# Tuning a minibinder against CheW

Target, the chemotaxis protein CheW from Clostridia: MKEIQVVAFNLAKEEYAIDILAVQEIIRPTAITRVPKAPSYIEGVINLRGNVVPVVNLRHRFGLKEEEQTETSRVIILIINDMKIGITVDNVTEVIRIKEEDIEVPDLSDSLDQRFVQGVGKYNGRLLLLLDLEEILELTT

Starting minibinder, 65 residues: NPLLEMIKERHEEYSDEEELREVFAELIEEVGEKDKDIARQMKAVKKLFGSAEIAMETFLEAAEQ

This is the structural model for those sequences.
């Protein structure tokens, strides 16, 4: 029986998930240096132990209402294609195991671009949108 | 930081956007010989921001801090 482990998190009223293998660490928000000329969904860069890490604002990327960070806000540091990239989230809920049989093909005809979602996971009565980080971050050519 | 000085010095060597792309690529390789983590992040920023110029400016500003 095949399972995937994911990190679940919230943005606005929706719960999302990403493959735990892409997650290096989860940190509390730190000072973000803005880069005005960067794409609008780039929040800026942070200094992570002397290294420059770009931070993506997923709310902006998804067209969600922008909100100020709170005490539950987190930055998830991802490693994708050997690159460290941060994403800001409203809160991290937990690490869960989802059976592949509980993952369905997405049918998101409304606001969210279906290219951003690999599948919809069902877990304990919750629906989690499994994200395609490479599509979201425009890392595919 | 000696890597940041390298970036600063090379920033002044380009005359157009194509030359800037080449200088930035050379910088990535030169930095990578000394610190692969920084070189990786130079690639990440360039890729994510879509511009070698913006990436160069980002690292120059980080160097000033």
């Amino acid at each position: 029986m095949k399972e995937i482990q994911v990190v679940a998190f919230n943005l606005a009223k929706e719960e999302y998930a990403i493959d735990i293998l892409a997650v290096q660490e989860i940190i509390r928000p730190t000072a973000i240096t803005r880069v005005p000329k960067a794409p609008s969904y780039i929040e800026g860069v942070i200094n992570l132990r002397g290294n420059v890490v770009p931070v993506v604002n997923l709310r902006h990327r998804f067209g969600l209402k922008e909100e100020e960070q709170t005490e539950t806000s987190r930055v998830i540091i991802l490693i994708i294609n050997d690159m460290k990239i941060g994403i800001t989230v409203d809160n991290v809920t937990e690490v869960i195991r989802i059976k592949e049989e509980d993952i369905e093909v997405p049918d998101l005809s409304d606001s969210l671009d279906q290219r951003f979602v690999q599948g919809v996971g069902k877990y304990n009565g919750r629906l989690l949108l499994l994200l395609d980080l490479e599509e979201i971050l425009e890392l595919t050519t | 930081n000696p890597l940041l000085e390298m970036i600063k010095e090379r920033h002044e060597e380009y005359s157009d956007e194509e030359e800037l792309r080449e200088v930035f690529a050379e910088l990535i390789e030169e930095v990578g010989e000394k610190d692969k983590d920084i070189a990786r992040q130079m690639k990440a920023v360039k890729k994510l921001f879509g511009s070698a110029e913006i990436a160069m400016e980002t690292f120059l500003e980080a160097a000033e801090q």

The site is a mostly hydrophobic surface that includes CheW V35, I42, V45, V52, P54, M83, I85 and L137, bordered by polar K37, N51, D82 and K84. The binder meets it with helix 3, helix 4 and the loop between them. All structures and binding effects here come from computational prediction, not from bench experiments.

Each candidate is compared with the parent sequence, the best design up to that point. Mutations are always in the binder, and target residues are labelled CheW.

## Candidate 1: R40N

R40, on helix 3, touches CheW D82 and M83, hydrogen-bonds to the former's backbone, and sits near CheW K84. After R40N, the binder is predicted to bind tighter. Asparagine keeps the hydrogen bond, and K47 gains contact with CheW M83. Removing a positive charge beside the target lysine probably relieves repulsion. R40N is carried forward.

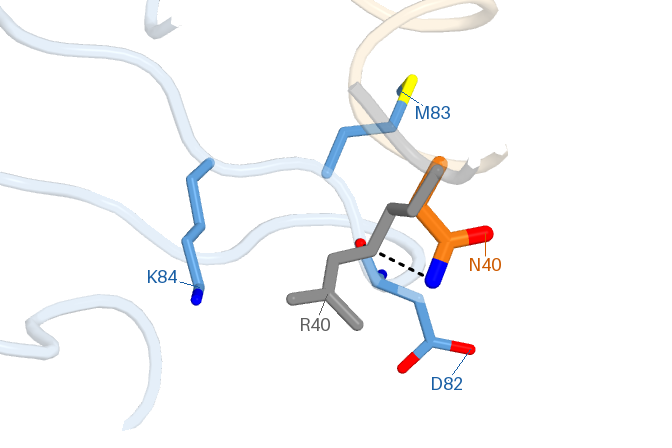
R40N, with the old side chain gray, the new one orange, and CheW D82, M83 and K84 blue. The close-ups each come from a single predicted structure, whose polar contacts are dashed; only those that persist from model to model count as bonds in the text.

## Candidate 2: N40F+L48H

N40 bonds to the CheW D82 backbone, while L48, further along helix 3, rests against CheW P54, I85 and L137. The binder bearing N40F+L48H badly underperforms the parent sequence in the prediction. No reliable pose emerges. Losing the asparagine or putting polar histidine on a greasy patch could each be responsible.

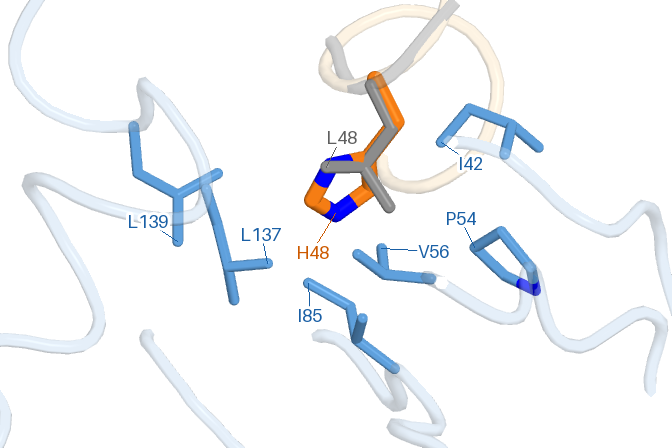
L48H, laid onto the parent pose near CheW P54, I85 and L137.

## Candidate 3: V45P+L48W+F49Y+E57D

Binder V45 and L48 share CheW P54, loop residue F49 covers CheW V35, A38, I42, V45 and P54, and E57 on helix 4 salt-bridges CheW K37. With these mutations, the modelled association deteriorates sharply. The binder cannot be placed with confidence. Proline inside helix 3 is one suspect and bulky tryptophan another, but neither is isolated.

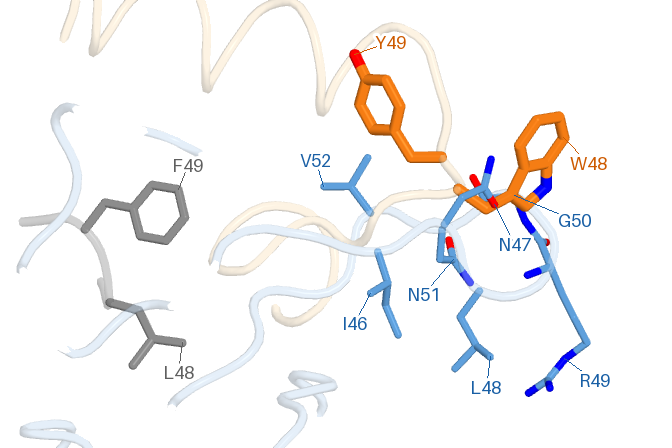
L48W and F49Y, laid onto the parent pose, with CheW I46 through V52.

## Candidate 4: K43N+E57N

K43 on helix 3 only grazes CheW M83, whereas E57 pairs with CheW K37. The K43N+E57N variant is one to drop, as it is predicted to bind worse. N43 stays marginal and N57 has no lasting contact. The lost salt bridge is a plausible cause, though asparagine also suits both helices poorly.

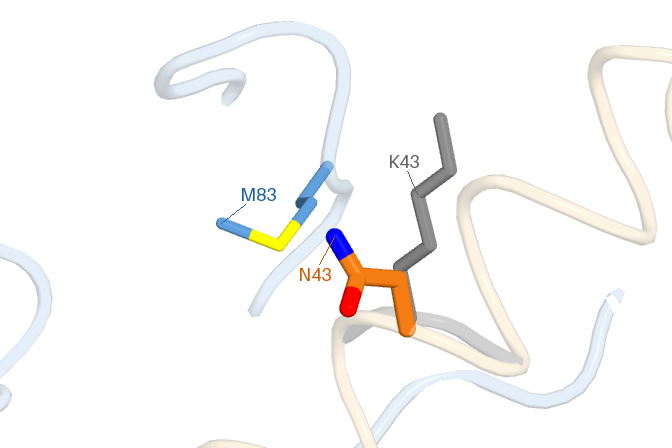
K43N beside CheW M83.

## Candidate 5: N40Y+K47S+L48A+I54M

N40 meets CheW D82, K47 meets CheW M83 and L139, L48 covers the patch around CheW I85, and I54 on helix 4 leans on CheW K37. Put simply, this set is expected to make the binder stick far less tightly. Its placement is uncertain, but shortening residues 47 and 48 probably removes valuable nonpolar surface.

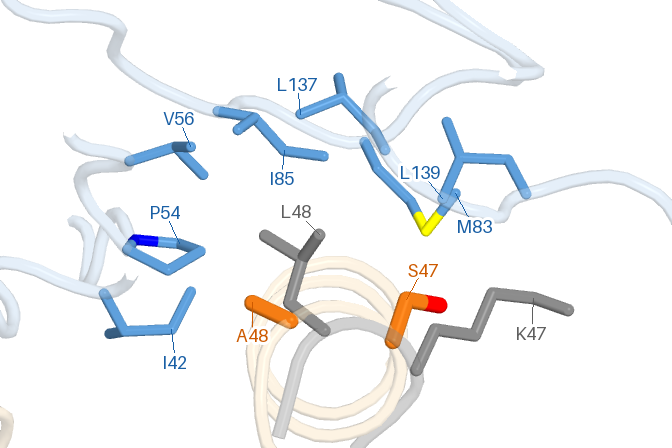
L48A and K47S with CheW P54, M83, I85 and L139.

## Candidate 6: E13K+N40Y+A44S+A62M

E13 on helix 1 is off the interface, N40 bonds to CheW D82, A44 on helix 3 touches CheW M83, and A62 on helix 4 brushes CheW V52. Relative to the parent sequence, computed binding deteriorates.

M62 reaches CheW T33 and the nearby strands, and S44 bonds to the CheW K84 backbone. However, Q41 loses its hold on that lysine, and Y40 lacks the bond to CheW D82. These losses may outweigh the added contacts.

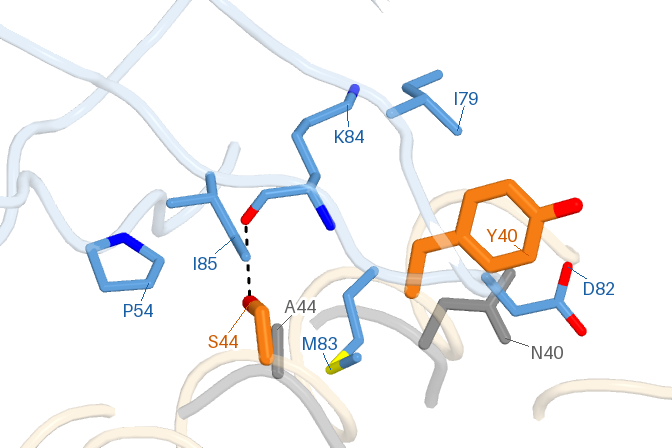
A44S and N40Y with CheW P54, I79, D82, M83 and K84.

## Candidate 7: L48E

L48 lies against CheW P54, I85 and L137. After L48E, the binder is predicted to bind much more loosely. No dependable complex forms in the model. This time position 48 alone is responsible, presumably because a carboxylate must shed water to sit among nonpolar side chains.

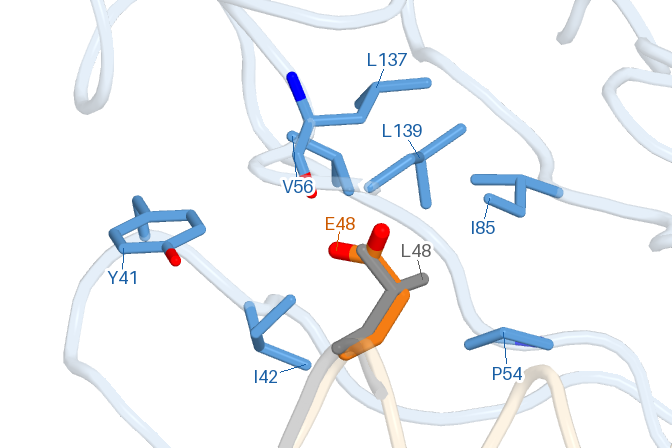
L48E with CheW I42, P54, I85 and L137.

## Candidate 8: Q41G+L48A

Q41 on helix 3 hydrogen-bonds to the backbone of CheW V52 and K84, and L48 occupies its hydrophobic patch. The binder bearing Q41G+L48A falls far short of the parent sequence in predicted binding. G41 hardly reaches the target, A48 retains only CheW P54, and the E57 salt bridge disappears. Both truncations probably cost something, and glycine may also loosen the helix.

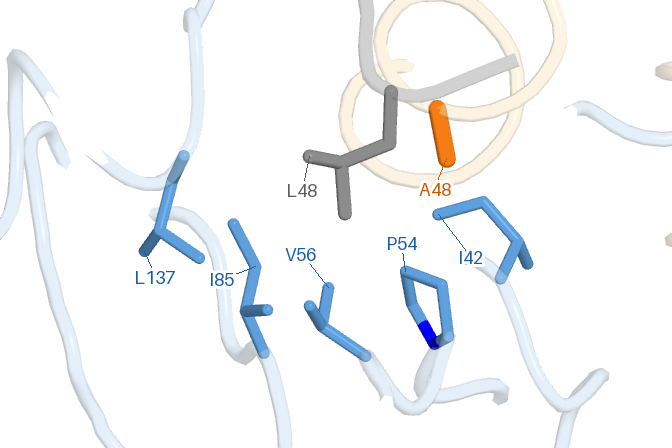
L48A with CheW P54, I85 and L137.

## Candidate 9: V23L+N40R+Q41N+L48F

V23 on helix 2 has no steady target contact, N40 and Q41 bond to CheW backbone, and L48 sits against CheW I85 and its neighbours. With this combination, the predicted association weakens greatly. There is no trustworthy pose to inspect. N40R undoes the earlier gain, while the shorter amide and larger ring may fit poorly.

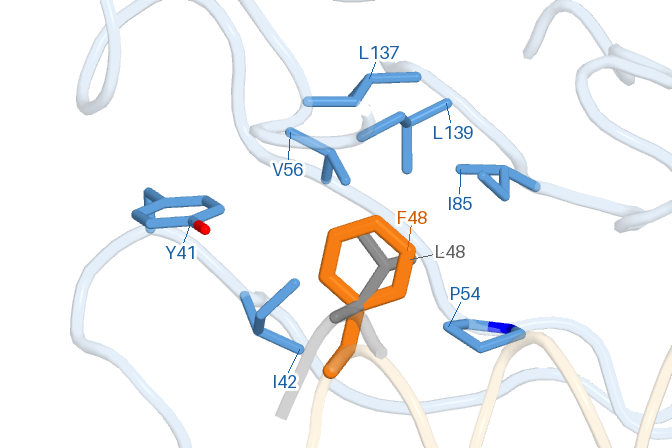
L48F with CheW I42, P54, I85 and L137.

## Candidate 10: A44W+K47Y

Both residues touch CheW M83, and K47 also reaches CheW L139. The A44W+K47Y variant is a discard, with far worse modelled binding. W44 finds no new partner, Y47 only skims CheW L139, and L48 loses CheW I85. The added bulk may keep helix 3 from seating properly.

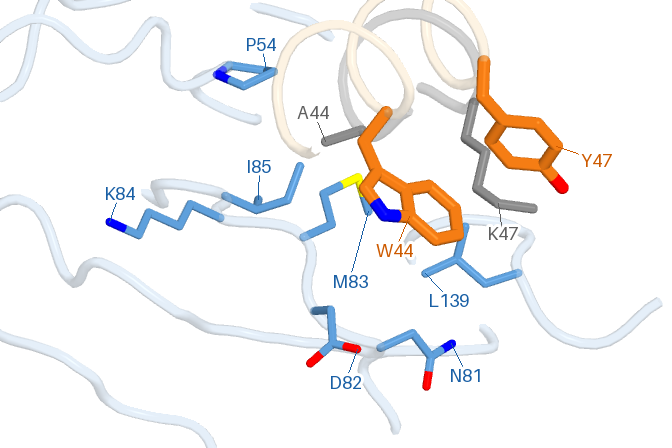
A44W and K47Y with CheW M83, I85 and L139.

## Candidate 11: D37N+F59K

D37 on helix 3 just reaches CheW N51, and F59 on helix 4 rests on CheW V52. In short, D37N+F59K is predicted to make the binder stick much less tightly. The model settles on no clear arrangement. Trading a hydrophobic ring for a charge is the likelier problem, although neither mutation is tested alone.

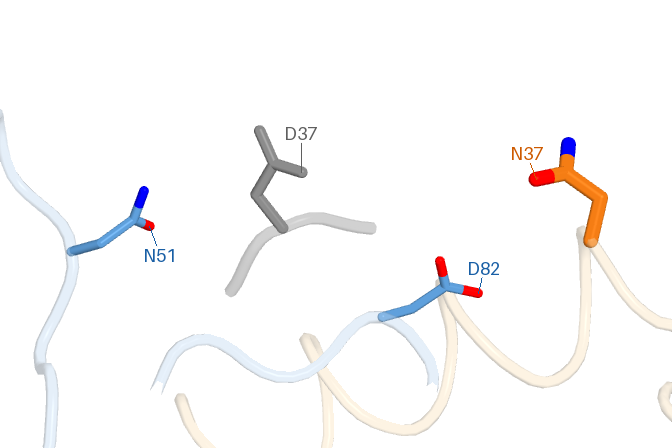
D37N, laid onto the parent pose near CheW N51 and D82.

## Candidate 12: D37Y

Here D37, with its faint contact to CheW N51, changes alone. Against the parent sequence, predicted binding declines. Tyrosine finds no steady partner, and Q41 stops resting against CheW N51. A large ring seems to disturb this polar edge without offering anything back.

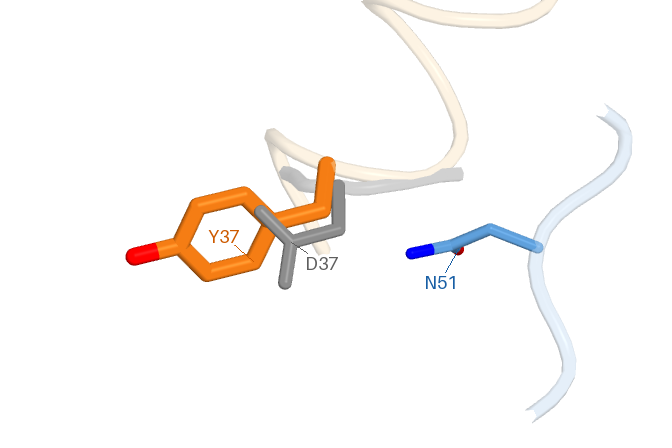
D37Y beside CheW N51.

## Candidate 13: L48M

L48 presents a branched side chain to CheW P54, I85 and L137. After L48M, the binder is expected to bind more loosely. Methionine keeps those partners and adds CheW I42, but the E57 salt bridge is lost. The local contacts do not explain the decline; leucine's more compact shape may simply fit better.

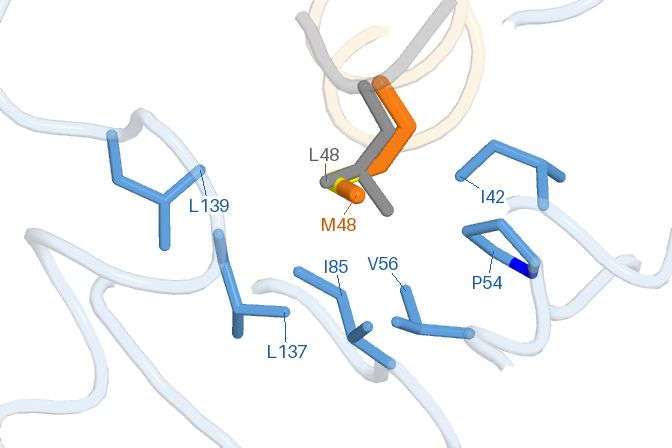
L48M with CheW I42, P54, I85 and L137.

## Candidate 14: D37S+A62V

D37 and A62 make only glancing contact, with CheW N51 and V52 respectively. The binder bearing D37S+A62V outperforms the parent sequence in predicted binding.

S37 and Q41 now hydrogen-bond to CheW N51, although Q41 releases CheW K84. V62 nestles against CheW T33, V45, N47 and V52, and its backbone bonds to that asparagine. A small hydroxyl seems to suit one edge and a compact hydrophobe the other, but the credit cannot be divided. Both are carried forward.

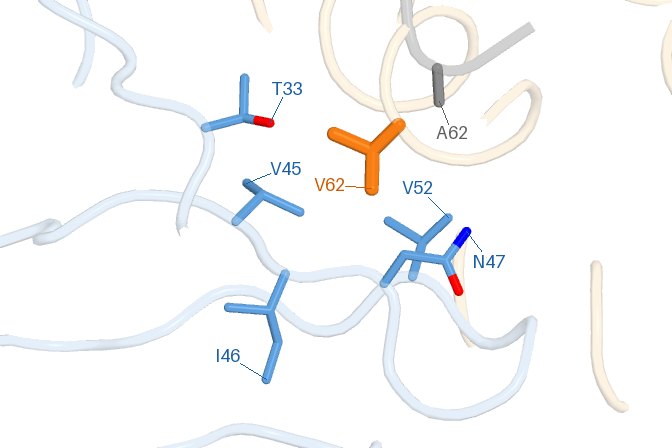
A62V with CheW T33, V45, N47 and V52.

## Candidate 15: S37Y+K47M+L48M+I54A

S37 bonds to CheW N51, while K47 touches CheW M83 and bonds to the CheW T141 backbone. L48 contacts CheW P54 and I85, and I54 contacts CheW K37. With these mutations, the computed association deteriorates severely.

Both methionines find hydrophobic partners, but Y37 loses the hydrogen bond and A54 scarcely reaches the target. Y37 and M48 each fare poorly alone in an earlier background, so both probably contribute.

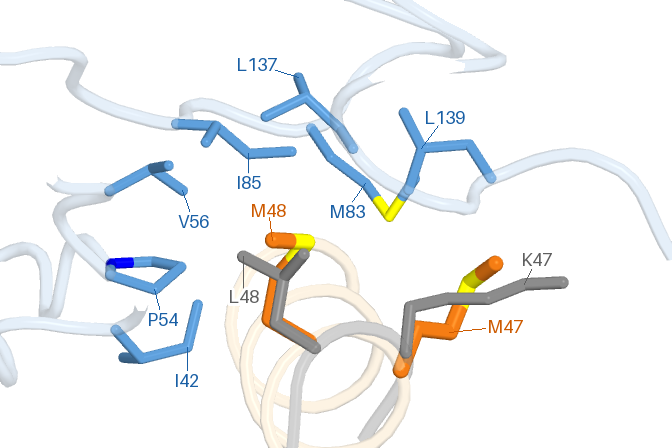
L48M and K47M with CheW P54, M83, I85 and L139.

## Candidate 16: E9R+K43R+V45M+K47M

E9 on helix 1 is off the interface, K43 and K47 touch CheW M83, and binder V45 touches CheW P54. This variant is a keeper, predicted to bind better.

M45 spans CheW V45, V52 and P54, and M47 trades the bond to CheW T141 for contact with CheW L139. R43 stays on CheW M83, and R9 has no steady partner. Fuller hydrophobic coverage is the likely benefit, though no mutation is isolated. All four are carried forward.

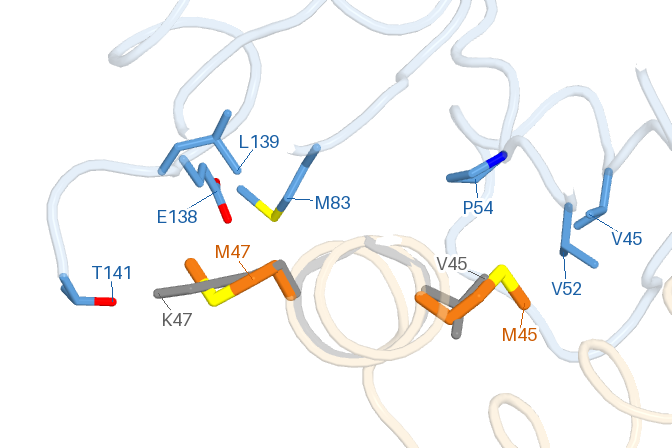
K47M and V45M with CheW V45, V52, P54, M83 and L139.

## Candidate 17: Q41E+R43L+F49Y+I54S

Q41 bonds to CheW N51 and V52, R43 touches CheW M83, F49 covers the patch around CheW I42, and I54 leans on CheW K37. Put simply, this set leaves the modelled binder sticking far less tightly.

Most contacts survive, and Y49 and S54 add bonds to the backbone of CheW G44 and P36 respectively, so contacts explain little. Burying a charge and new hydroxyls may cost more than those bonds return.

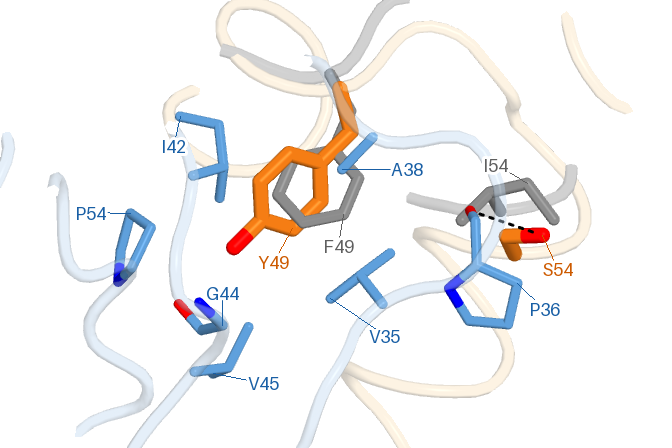
F49Y and I54S with CheW V35, P36, I42 and G44.

## Candidate 18: Q41N+M45F+F59L+V62T

All four original residues contact CheW V52, with Q41 bonding to its backbone. Relative to the parent sequence, predicted binding falls steeply. The pose is too uncertain to assign contacts. Changing reach, shape and polarity together around one target residue probably spoils the fit.

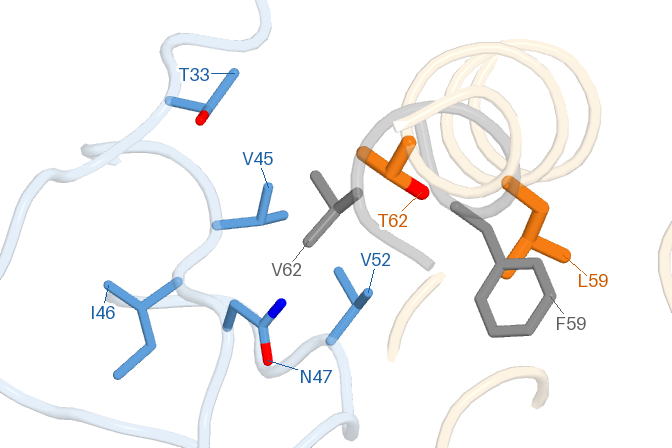
V62T and F59L with CheW T33, V45, N47 and V52.

## Candidate 19: E12S+E61K

E12 on helix 1 has no lasting target contact, and E61 on helix 4 grazes CheW T33. After E12S+E61K, the binder is predicted to bind about as before. K61 rests against CheW T33 while S12 remains unengaged, suggesting that these peripheral changes matter little. The parent sequence stays.

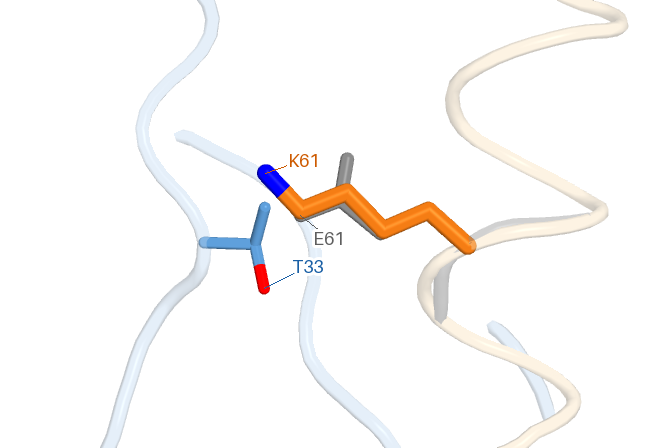
E61K beside CheW T33.

## What CheW wants from a binder

The best design is candidate 16, which carries E9R+D37S+R40N+K43R+V45M+K47M+A62V. It is predicted to bind far better than the start, with a confidently modelled interface.

Final sequence: NPLLEMIKRRHEEYSDEEELREVFAELIEEVGEKDKSIANQMRAMKMLFGSAEIAMETFLEVAEQ

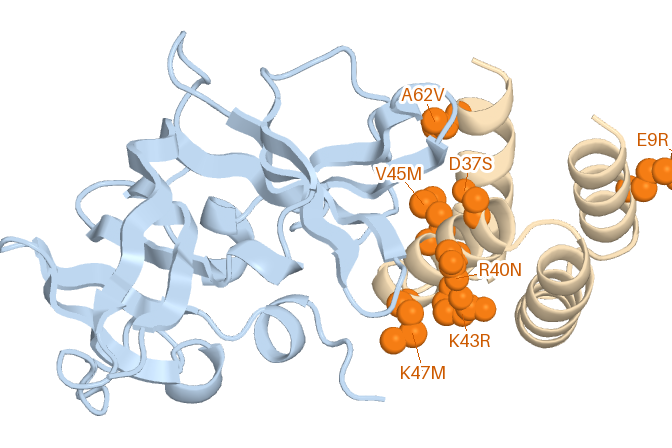
The final complex, with CheW pale blue, the binder pale orange, and side chains that differ from the start as orange spheres.

The predictions favor a closely fitted hydrophobic centre. Leucine at binder position 48, over CheW P54 and I85, has the clearest support: every candidate replacing it loses ground, even with methionine alone. F49 covers the neighbouring patch, while M45, F59 and V62 surround CheW V52. A small A44 and a flexible M47 suit the surface at CheW M83. Evidence for these other positions comes from combined mutations.

At the rim, the predictions favor neutral hydrogen-bonding side chains: S37 for CheW N51, N40 for the CheW D82 backbone, and Q41 for CheW N51 and the V52 backbone. They also lean toward keeping I54 and E57 near CheW K37, although the salt bridge is not a steady feature of the final interface.

They disfavor a negative charge at binder position 48, arginine at 40 beside CheW K84, and tyrosine at 37. More tentatively, they argue against proline or glycine in helix 3, large aromatics at 44 and 47, and more polar replacements for F49 and F59. Extra contacts alone are a poor guide, since several candidates gain them and are still predicted to bind worse.